Antibody Fv edits against a Clostridium DUF4325 domain-containing protein

Target sequence: MKEILVKEVLGVNISAEDAIILKEMMNIDLGNNIVLDFKDIKDVPVAFFSSLLTETICKKGRDYVSEHLVVQNLSDIQAFRRVLLGTSCC

Starting Fv: VH: QVQLVQSGAEVKETGESLNISCKVSGNSSTNYYISWVRQMPGNGLEWMGRITTYIDYANYRPSFQGHVTISADKSTSTAYLQWRSLKASDTAMYYCARPLPTPSGVYFPNSAFDIWGQGTMVTVSS VL: EIVMTQSPLTLPVTPGAPASISCRSSQSLVNGDGDSVLDWYLQKPGQSPQLLIYLASNRASGVPDRFSGSGSGTDFTLKISRVEAEDVGVYYCMQRIKGIDFGQGTRLEIK

A model of the two together, with the target as the first chain:
């Protein structure tokens, strides 16, 4: 299990392109459980979660992501929920 | 002490709808995950599905997909298992269960089940 | 879906004697951290299941130390060093690396 304090990795100003750094640290495809802690981060764009999760959702499914990834202290959980539940992999 | 308190036993007929509940009570805050486990008479345990309450997302064992609905009400800390149309083969004991937290206090939906409800017996006659 | 196979299905034991229950999975249960994601539960007569062992070898809170778990990968064992009358019930292994599947259960009996 990996617990990642996002501000320590990415700082407090999050952009969509920062997702690649976190994605490579997570290694979620290996069956690890991942905690992302957004403590002290005000805004996380929907595009960040899209960049972070779309490949894994398409490769492993949304059930897999929901089972192995927990987000904490996220000011707008709807951004995460929208990506997790709304991603289409046509 | 945290407890999962389930609704009472049900006696139903085939084709009827049913909603059974599992309420978190005690000194705990909100639960993020509740699983439902079926035990048919004389048989073992079978995981049915889970609700991830903080994003309102249910995932199911494929054999239960479309037959039952799993949901939750965060404001009352209650999870639900619902049938639109019961079958005789739905006669079983139904348990709710929640995951064991990590040492740091984090809950994952795919953790071991440390707290179980008392069970709800559902009897469906044809 | 991972097939979980327990043996024996019924285990008669004399009080005070040791007991051993086997669980085998159709796929490896080792995750990326090297943990074997296998748990053991006991369901006593008329009761809800209770957690005994998680991650193959860790005793849950309040579980007596006469219970121990071992094994890795695909082969796992639950041992009871000295069976007591209160240990009667059905023991289940459960995998949680890919969905959730239980073994068929092992009924421990006092003979």
């Amino acid at each position: 299990m990996k617990e990642i304090l996002v501000k320590e990795v990415l700082g407090v100003n999050i952009s969509a392109e920062d997702a690649i750094i976190l994605k490579e640290m997570m290694n979620i495809d290996l069956g690890n459980n991942i905690v992302l802690d957004f403590k002290d981060i005000k805004d996380v764009p929907v595009a960040f979660f899209s960049s972070l999760l779309t490949e894994t959702i398409c490769k492993k499914g949304r059930d897999y992501v929901s089972e192995h990834l927990v987000v904490q202290n996220l000011s707008d959980i709807q951004a995460f929920r929208r990506v997790l539940l709304g991603t289409s992999c046509c | 002490q945290v407890q999962l308190v389930q609704s009472g036993a049900e006696v139903k007929e085939t084709g009827e709808s049913l909603n059974i509940s599992c309420k978190v009570s005690g000194n705990s805050s909100t639960n993020y995950y509740i699983s439902w486990v079926r035990q048919m008479p004389g048989n073992g345990l079978e995981w049915m599905g889970r609700i991830t309450t903080y994003i309102d997302y249910a995932n199911y064992r494929p054999s239960f997909q479309g037959h039952v609905t799993i949901s939750a009400d965060k404001s009352t800390s209650t999870a639900y298992l619902q049938w639109r149309s019961l079958k005789a083969s739905d006669t079983a004991m139904y348990y709710c269960a929640r995951p064991l937290p990590t040492p740091s206090g984090v809950y994952f939906p795919n953790s071991a089940f440390d707290i179980w409800g008392q069970g709800t017996m559902v009897t469906v006659s044809s | 879906e991972i097939v979980m196979t327990q043996s024996p299905l019924t285990l008669p034991v004399t009080p005070g004697a040791p007991a051993s229950i086997s669980c085998r999975s159709s796929q490896s249960l080792v995750n990326g951290d090297g943990d074997s994601v296998l748990d053991w539960y006991l369901q006593k007569p008329g009761q809800s299941p209770q957690l005994l062992i998680y991650l193959a070898s860790n005793r849950a809170s309040g579980v007596p130390d006469r219970f121990s778990g071992s094994g890795s990968g695909t082969d796992f064992t639950l041992k009871i060093s000295r069976v007591e009358a209160e240990d009667v019930g059905v023991y289940y292994c459960m995998q949680r690396i890919k969905g959730i599947d239980f073994g068929q259960g092992t009924r421990l009996e006092i003979k």

Binder residues carry HC (heavy chain) or LC (light chain) and are numbered sequentially along each chain, not by an antibody scheme. Residues without a prefix are the target's. All structures and binding effects here are computed, not measured at the bench.

The site spans helices, strands and loops. At the start, CDR-H2 covers the helices: HC Ile55 rests on Ile77, Phe80 and Arg81, HC Tyr57 lies against Arg62, Asp63, Ser66 and Leu85, and HC Arg50 forms a salt bridge with Glu67. CDR-H3 reaches across Met1, Glu3, Asn33, Val35 and Val70, while CDR-L1 hydrogen-bonds to Met1, Leu30 and Asn32.

HC N59F/F108I makes the modelled interaction stronger and becomes the running best. In CDR-H2, HC Phe59 touches Asp63 as the asparagine did. In CDR-H3, HC Ile108 keeps only Val70 from the phenylalanine's wider footprint, which included Met1 and Asn33 through Val35. HC Tyr57 also reaches Leu84. The contacts do not clearly explain the gain, and neither edit can be credited alone.

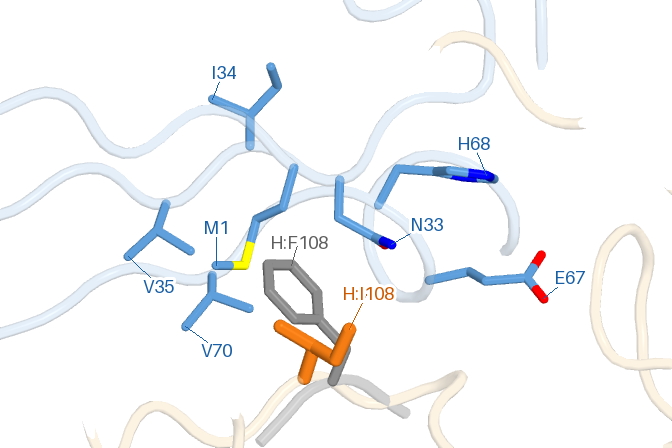
HC F108I near Met1, Asn33, Val35 and Val70, with the old side chain gray, the new one orange and target residues blue. Here and below, any dashes link polar atoms that lie close in one sampled model; the text counts only contacts that most of the models share.

With HC P109I, predicted binding is much weaker. Either residue at this CDR-H3 position lies against Glu67, but the neighboring HC Asn110 now bonds to Asn33 through its backbone instead of its side chain. Proline may be holding the loop in a useful shape in this background.

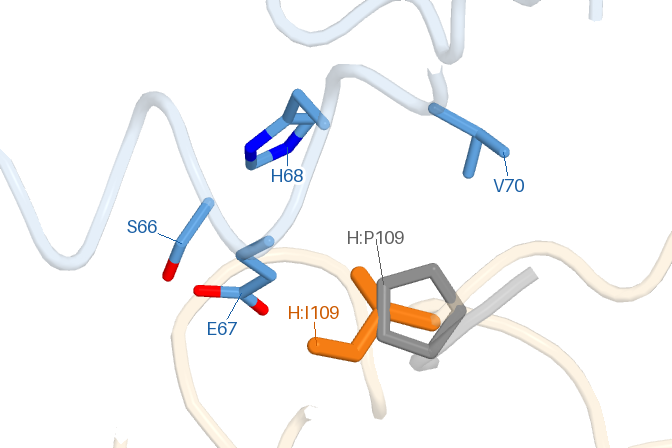
HC P109I beside Ser66, Glu67, His68 and Val70.

HC I55G is computed to be strongly unfavorable. Glycine gives up the isoleucine's packing against Ile77, Phe80 and Arg81, along with its backbone hydrogen bond to Arg81. The likely cost is an uncovered hydrophobic patch and a looser CDR-H2.

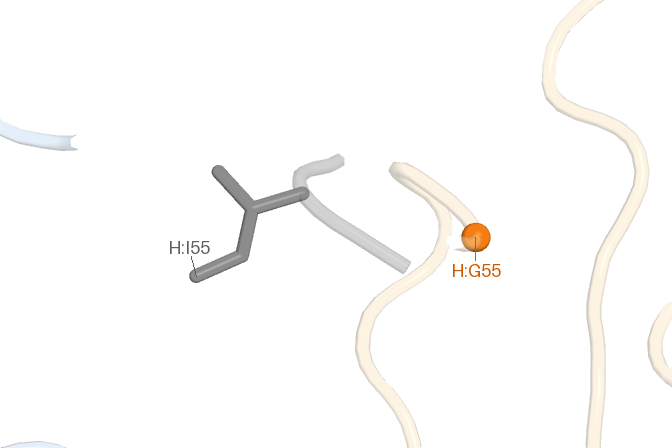
HC I55G, with the old binder laid onto the new pose and no target residue close enough to draw.

HC N31F leaves predicted binding about the same and is not kept. The CDR-H1 asparagine only grazes Val71 and Gln72, and the phenylalanine finds no lasting partner.

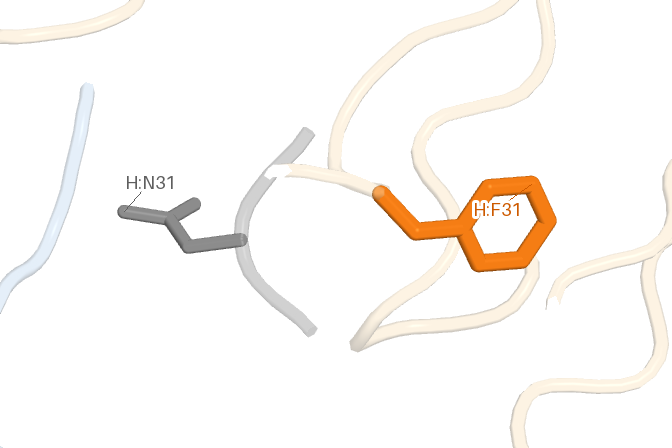
HC N31F, with the old binder laid onto the new pose and no target residue in drawing range.

LC I97V makes little difference to the modelled interaction, so the running best stands. The CDR-L3 isoleucine merely brushes Glu67 and His68, so little appears to be lost when the shorter valine falls out of contact.

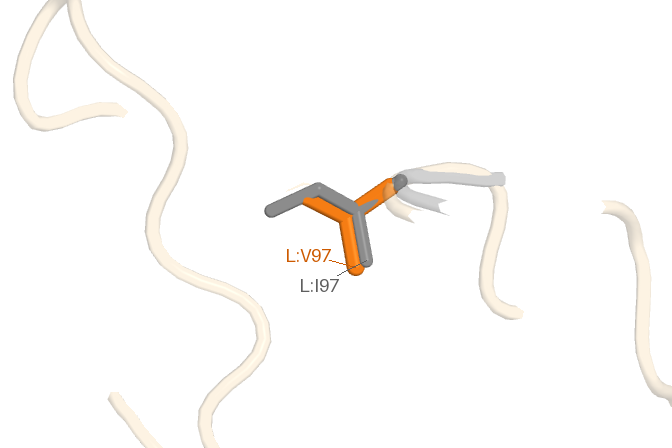
LC I97V, with no target residue near enough to show.

The mutant HC Y33A/S104H/P109I is a better predicted binder, and all three edits carry forward. HC Ala33 in CDR-H1 drops the tyrosine's faint contact with Val70, and HC His104 in CDR-H3 preserves the serine's hydrogen bond to Glu3. HC Ile109 now covers Val70 as well as Glu67, while HC Tyr54 gains packing on Val70 and a hydrogen bond to the Val71 backbone. Since HC P109I alone is strongly unfavorable, context matters. Removing the tyrosine may make room around Val70, though no mutant isolates this.

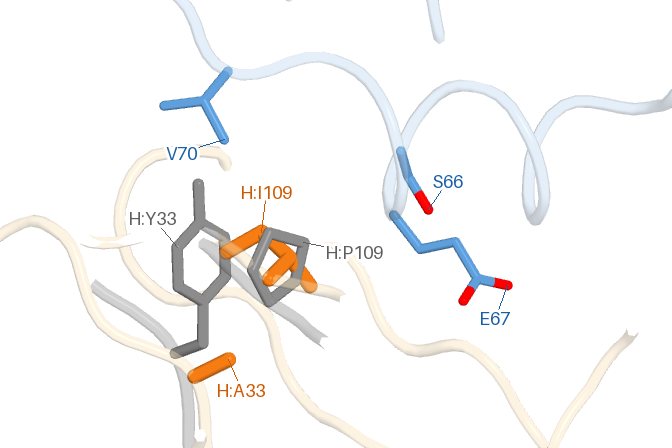
HC P109I and HC Y33A with Ser66, Glu67 and Val70.

The modelled interaction gets weaker with HC F59N/I109M plus LC R96V. HC Asn59 adds hydrogen bonds to Asp63 and Ser66, but HC Met109 loses Val70 and HC Asn110 loses its hydrogen bonds to Glu67. In CDR-L3, LC Val96 gives up only a marginal contact with Glu67. A branched isoleucine may seat CDR-H3 better than a flexible methionine, but the edits cannot be separated.

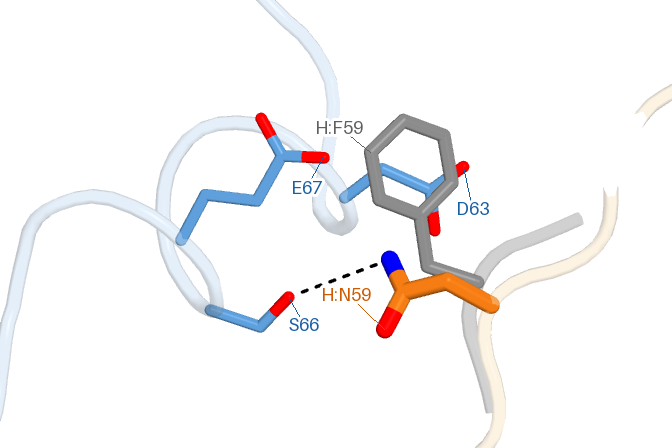
HC F59N beside Asp63, Ser66 and Glu67.

HC Y57T/I108H plus LC G32M gives a far poorer predicted binder, with no reliable placement on the target. The replaced residues served different areas: HC Tyr57 the helical surface around Asp63, HC Ile108 Asn33, and LC Gly32 Leu30 and Asn32 through its backbone. Any of the changes could be responsible.

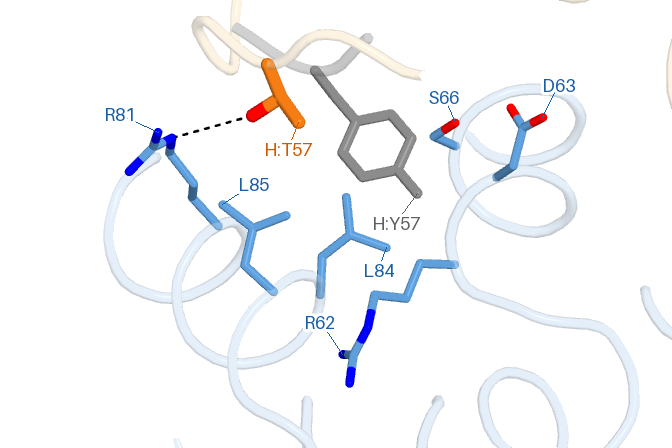
HC Y57T with Arg62, Asp63, Ser66 and Leu85.

For HC I108Y, predicted binding is much weaker. The isoleucine sits against Asn33, whereas the tyrosine holds no steady contact. Its long, polar-tipped ring may fit poorly in this version of CDR-H3, although the starting phenylalanine packed broadly here.

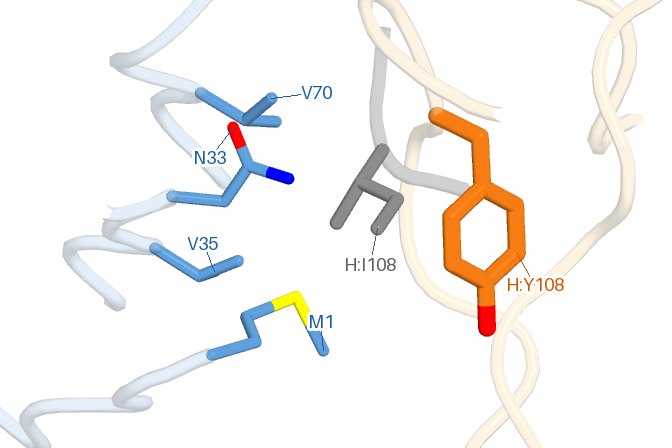
HC I108Y near Met1, Asn33, Val35 and Val70.

HC D56R/Y57A/N110D is computed to be highly unfavorable, and the binder shifts on the target. HC Arg56 replaces a salt bridge to Arg81 with a backbone hydrogen bond, HC Ala57 retains only Leu85, and HC Asp110 loses the asparagine's bonds to Glu67 and Asn33. Besides the missing ring, like charges near Arg81 and Glu67 plausibly contribute.

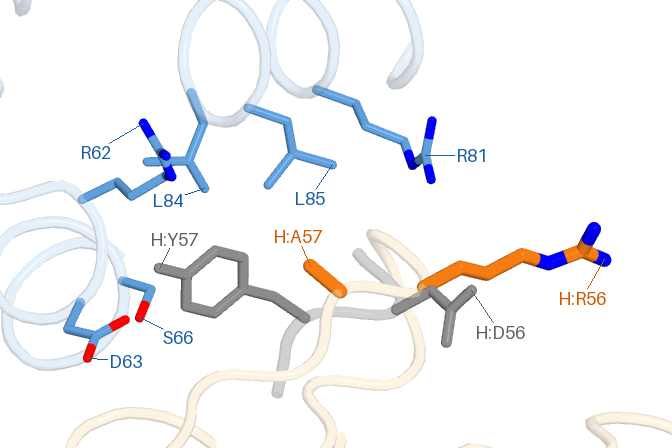
HC Y57A and HC D56R with Arg62, Asp63, Arg81 and Leu85.

LC D33F makes the modelled interaction far weaker. The CDR-L1 aspartate hydrogen-bonds to the Met1 backbone and, through its own backbone, to Asn32. Phenylalanine instead leans on Leu30, Gly31 and Asn32, and that packing apparently cannot replace the polar bonds.

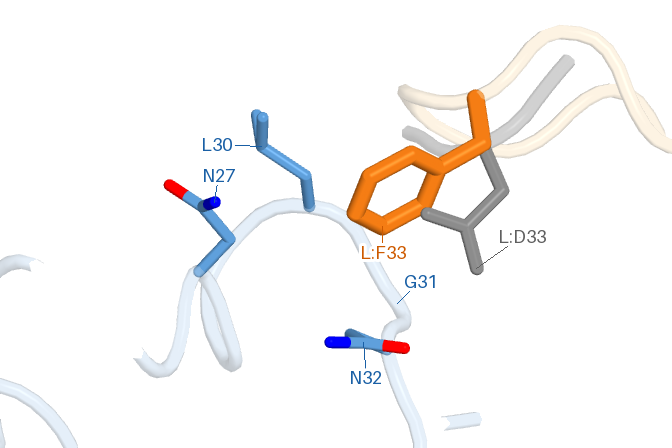
LC D33F near Leu30, Gly31 and Asn32, with the old binder laid onto the new pose.

The mutant HC Y57H/V106A plus LC G32K is a much poorer predicted binder. HC His57 keeps Leu85 but loses Arg62, Asp63 and Ser66, and HC Ala106 in CDR-H3 no longer reaches Val35. LC Lys32 adds packing on Asn27 and Leu30 but loses the bond to Asn32. The smaller heavy-chain side chains probably leave gaps, though their share of the loss is unknown.

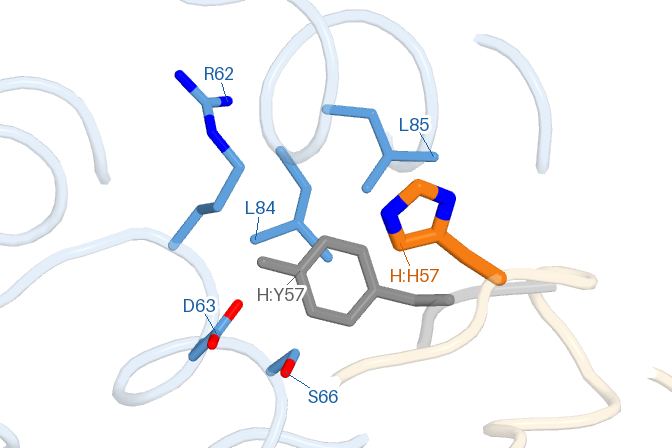
HC Y57H with Arg62, Asp63, Ser66 and Leu85.

Predicted binding is far weaker for HC Y57F plus LC N31V. HC Phe57 retains the tyrosine's packing but none of its hydrogen bonding to Asp63, while LC Val31 touches Gly31 as the asparagine did. This points to the tyrosine hydroxyl, without excluding a cost from the CDR-L1 edit.

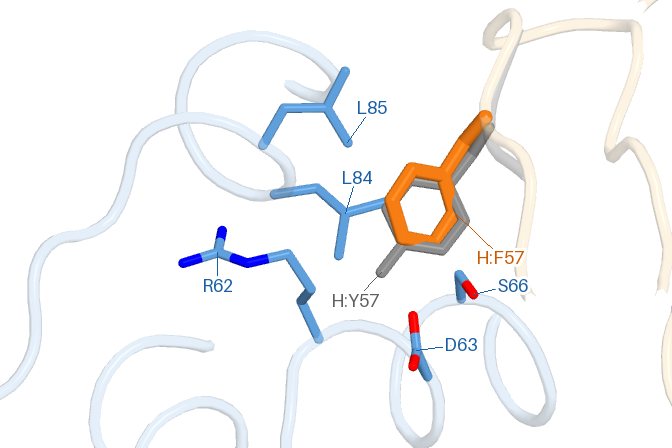
HC Y57F among Arg62, Asp63, Ser66 and Leu85.

HC Y54M/F59L is computed to be unfavorable. HC Met54 still meets Val71 and Ile77 but loses Val70 and the hydrogen bond to the Val71 backbone, and HC Ile55 slips off Ile77. HC Leu59 keeps the contact with Asp63. Losing the tyrosine's ring and hydroxyl seems the likelier cause.

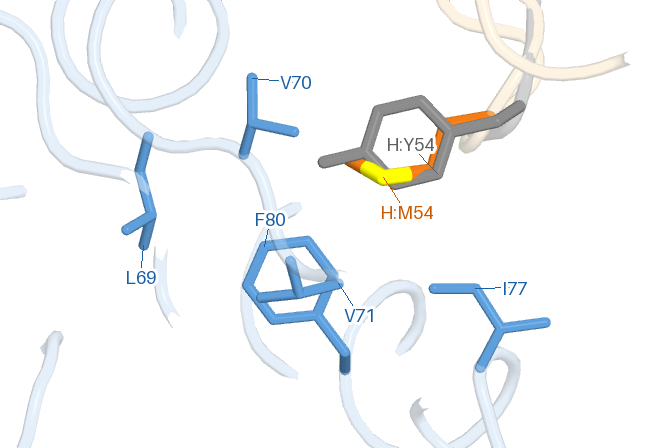
HC Y54M beside Val70, Val71, Ile77 and Phe80.

With HC R50A/T52D/D56S, the modelled interaction gets much weaker, and no dependable pose emerges. These CDR-H2 edits remove the salt-bridge partners of Glu67 and Arg81 and put an acid where threonine grazed Ser66. A poorer charge match around Glu67 is a reasonable reading.

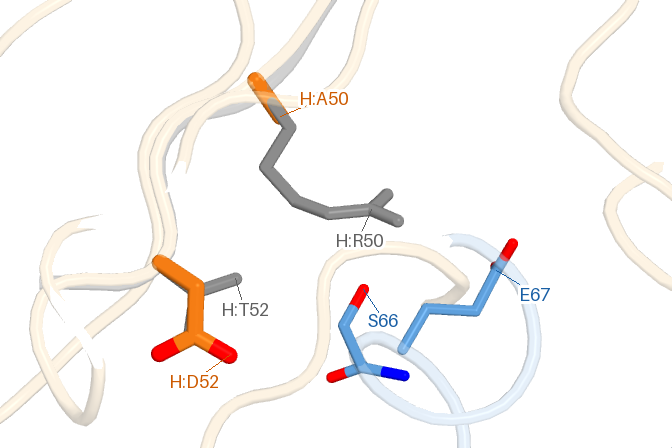
HC T52D and HC R50A near Ser66 and Glu67, with the mutant laid onto the earlier design's pose.

HC Y54F/I55K is a far poorer predicted binder whose position on the target is uncertain. Phenylalanine lacks the hydroxyl that can bond to the Val71 backbone, and lysine brings a charge to where isoleucine covered Ile77 and Phe80. Both changes may hurt.

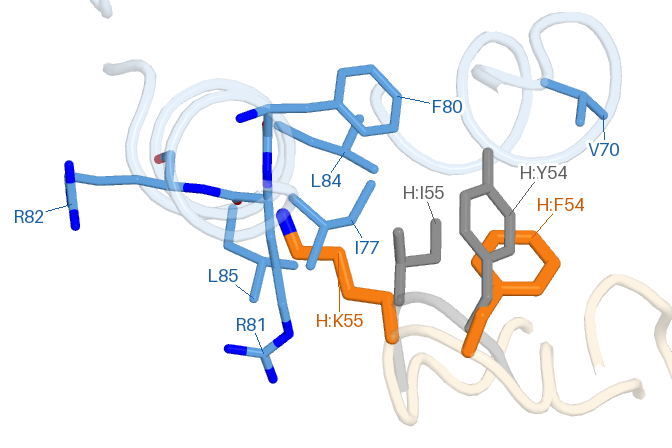
HC I55K and HC Y54F near Val70, Ile77, Phe80 and Arg81, with the mutant laid onto the earlier design's pose.

HC T52I is computed to be favorable and joins the running best. Where threonine scarcely reached Ser66, isoleucine packs against it. HC Phe59 gains contact with Glu67, HC Val106 with Glu3 and HC Asn110 with His68, although HC Arg50 loses its packing on Glu67 and HC Tyr57 its bond to the Asp63 backbone. The larger nonpolar side chain probably fills a gap.

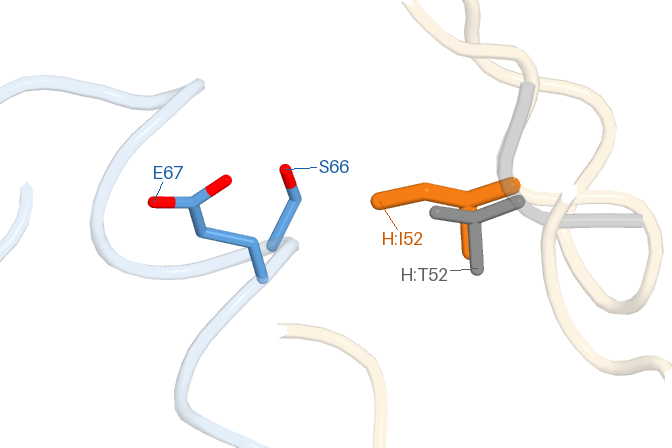
HC T52I beside Ser66 and Glu67.

The overall best carries HC Y33A/T52I/N59F/S104H/F108I/P109I with an unchanged light chain. Its interface is modelled with confidence, and its predicted binding is far stronger than that of the start.

Final Fv: VH: QVQLVQSGAEVKETGESLNISCKVSGNSSTNYAISWVRQMPGNGLEWMGRIITYIDYAFYRPSFQGHVTISADKSTSTAYLQWRSLKASDTAMYYCARPLPTPHGVYIINSAFDIWGQGTMVTVSS VL: EIVMTQSPLTLPVTPGAPASISCRSSQSLVNGDGDSVLDWYLQKPGQSPQLLIYLASNRASGVPDRFSGSGSGTDFTLKISRVEAEDVGVYYCMQRIKGIDFGQGTRLEIK

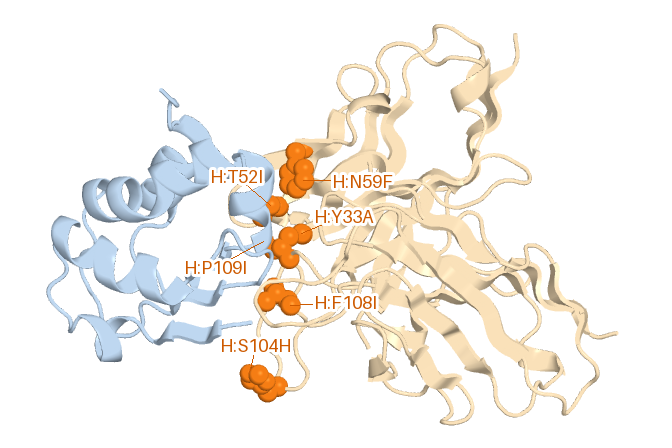
The whole final complex, with the target pale blue, the binder pale orange and side chains that differ from the start as orange spheres.

Against this target, the predictions favor a CDR-H2 that combines close packing with specific polar bonds. That means branched hydrophobic side chains at HC 55, over Ile77 and Phe80, and at HC 52, against Ser66. It also means tyrosines at HC 54 and HC 57, bonding to the Val71 backbone and Asp63, with a basic HC 50 facing Glu67 and an acidic HC 56 near Arg81. The evidence for the tyrosines and charges comes from combined edits.

In CDR-H3, the favored arrangement has HC Ile109 over Glu67 and Val70, accompanied by HC Ala33 and HC His104, with a neutral HC Asn110 bonding to Asn33 and Glu67. HC Ile108 and HC Phe59 are supported as a pair, and CDR-L1 does best with its polar LC Asp33 kept. The predictions argue against glycine at HC 55, tyrosine at HC 108, phenylalanine at LC 33 and HC P109I on its own, and less directly against removing the tyrosine hydroxyls or placing like charges near Glu67 and Arg81. The hydrophobic swaps at the rim, at HC 31 and LC 97, offer no predicted gain.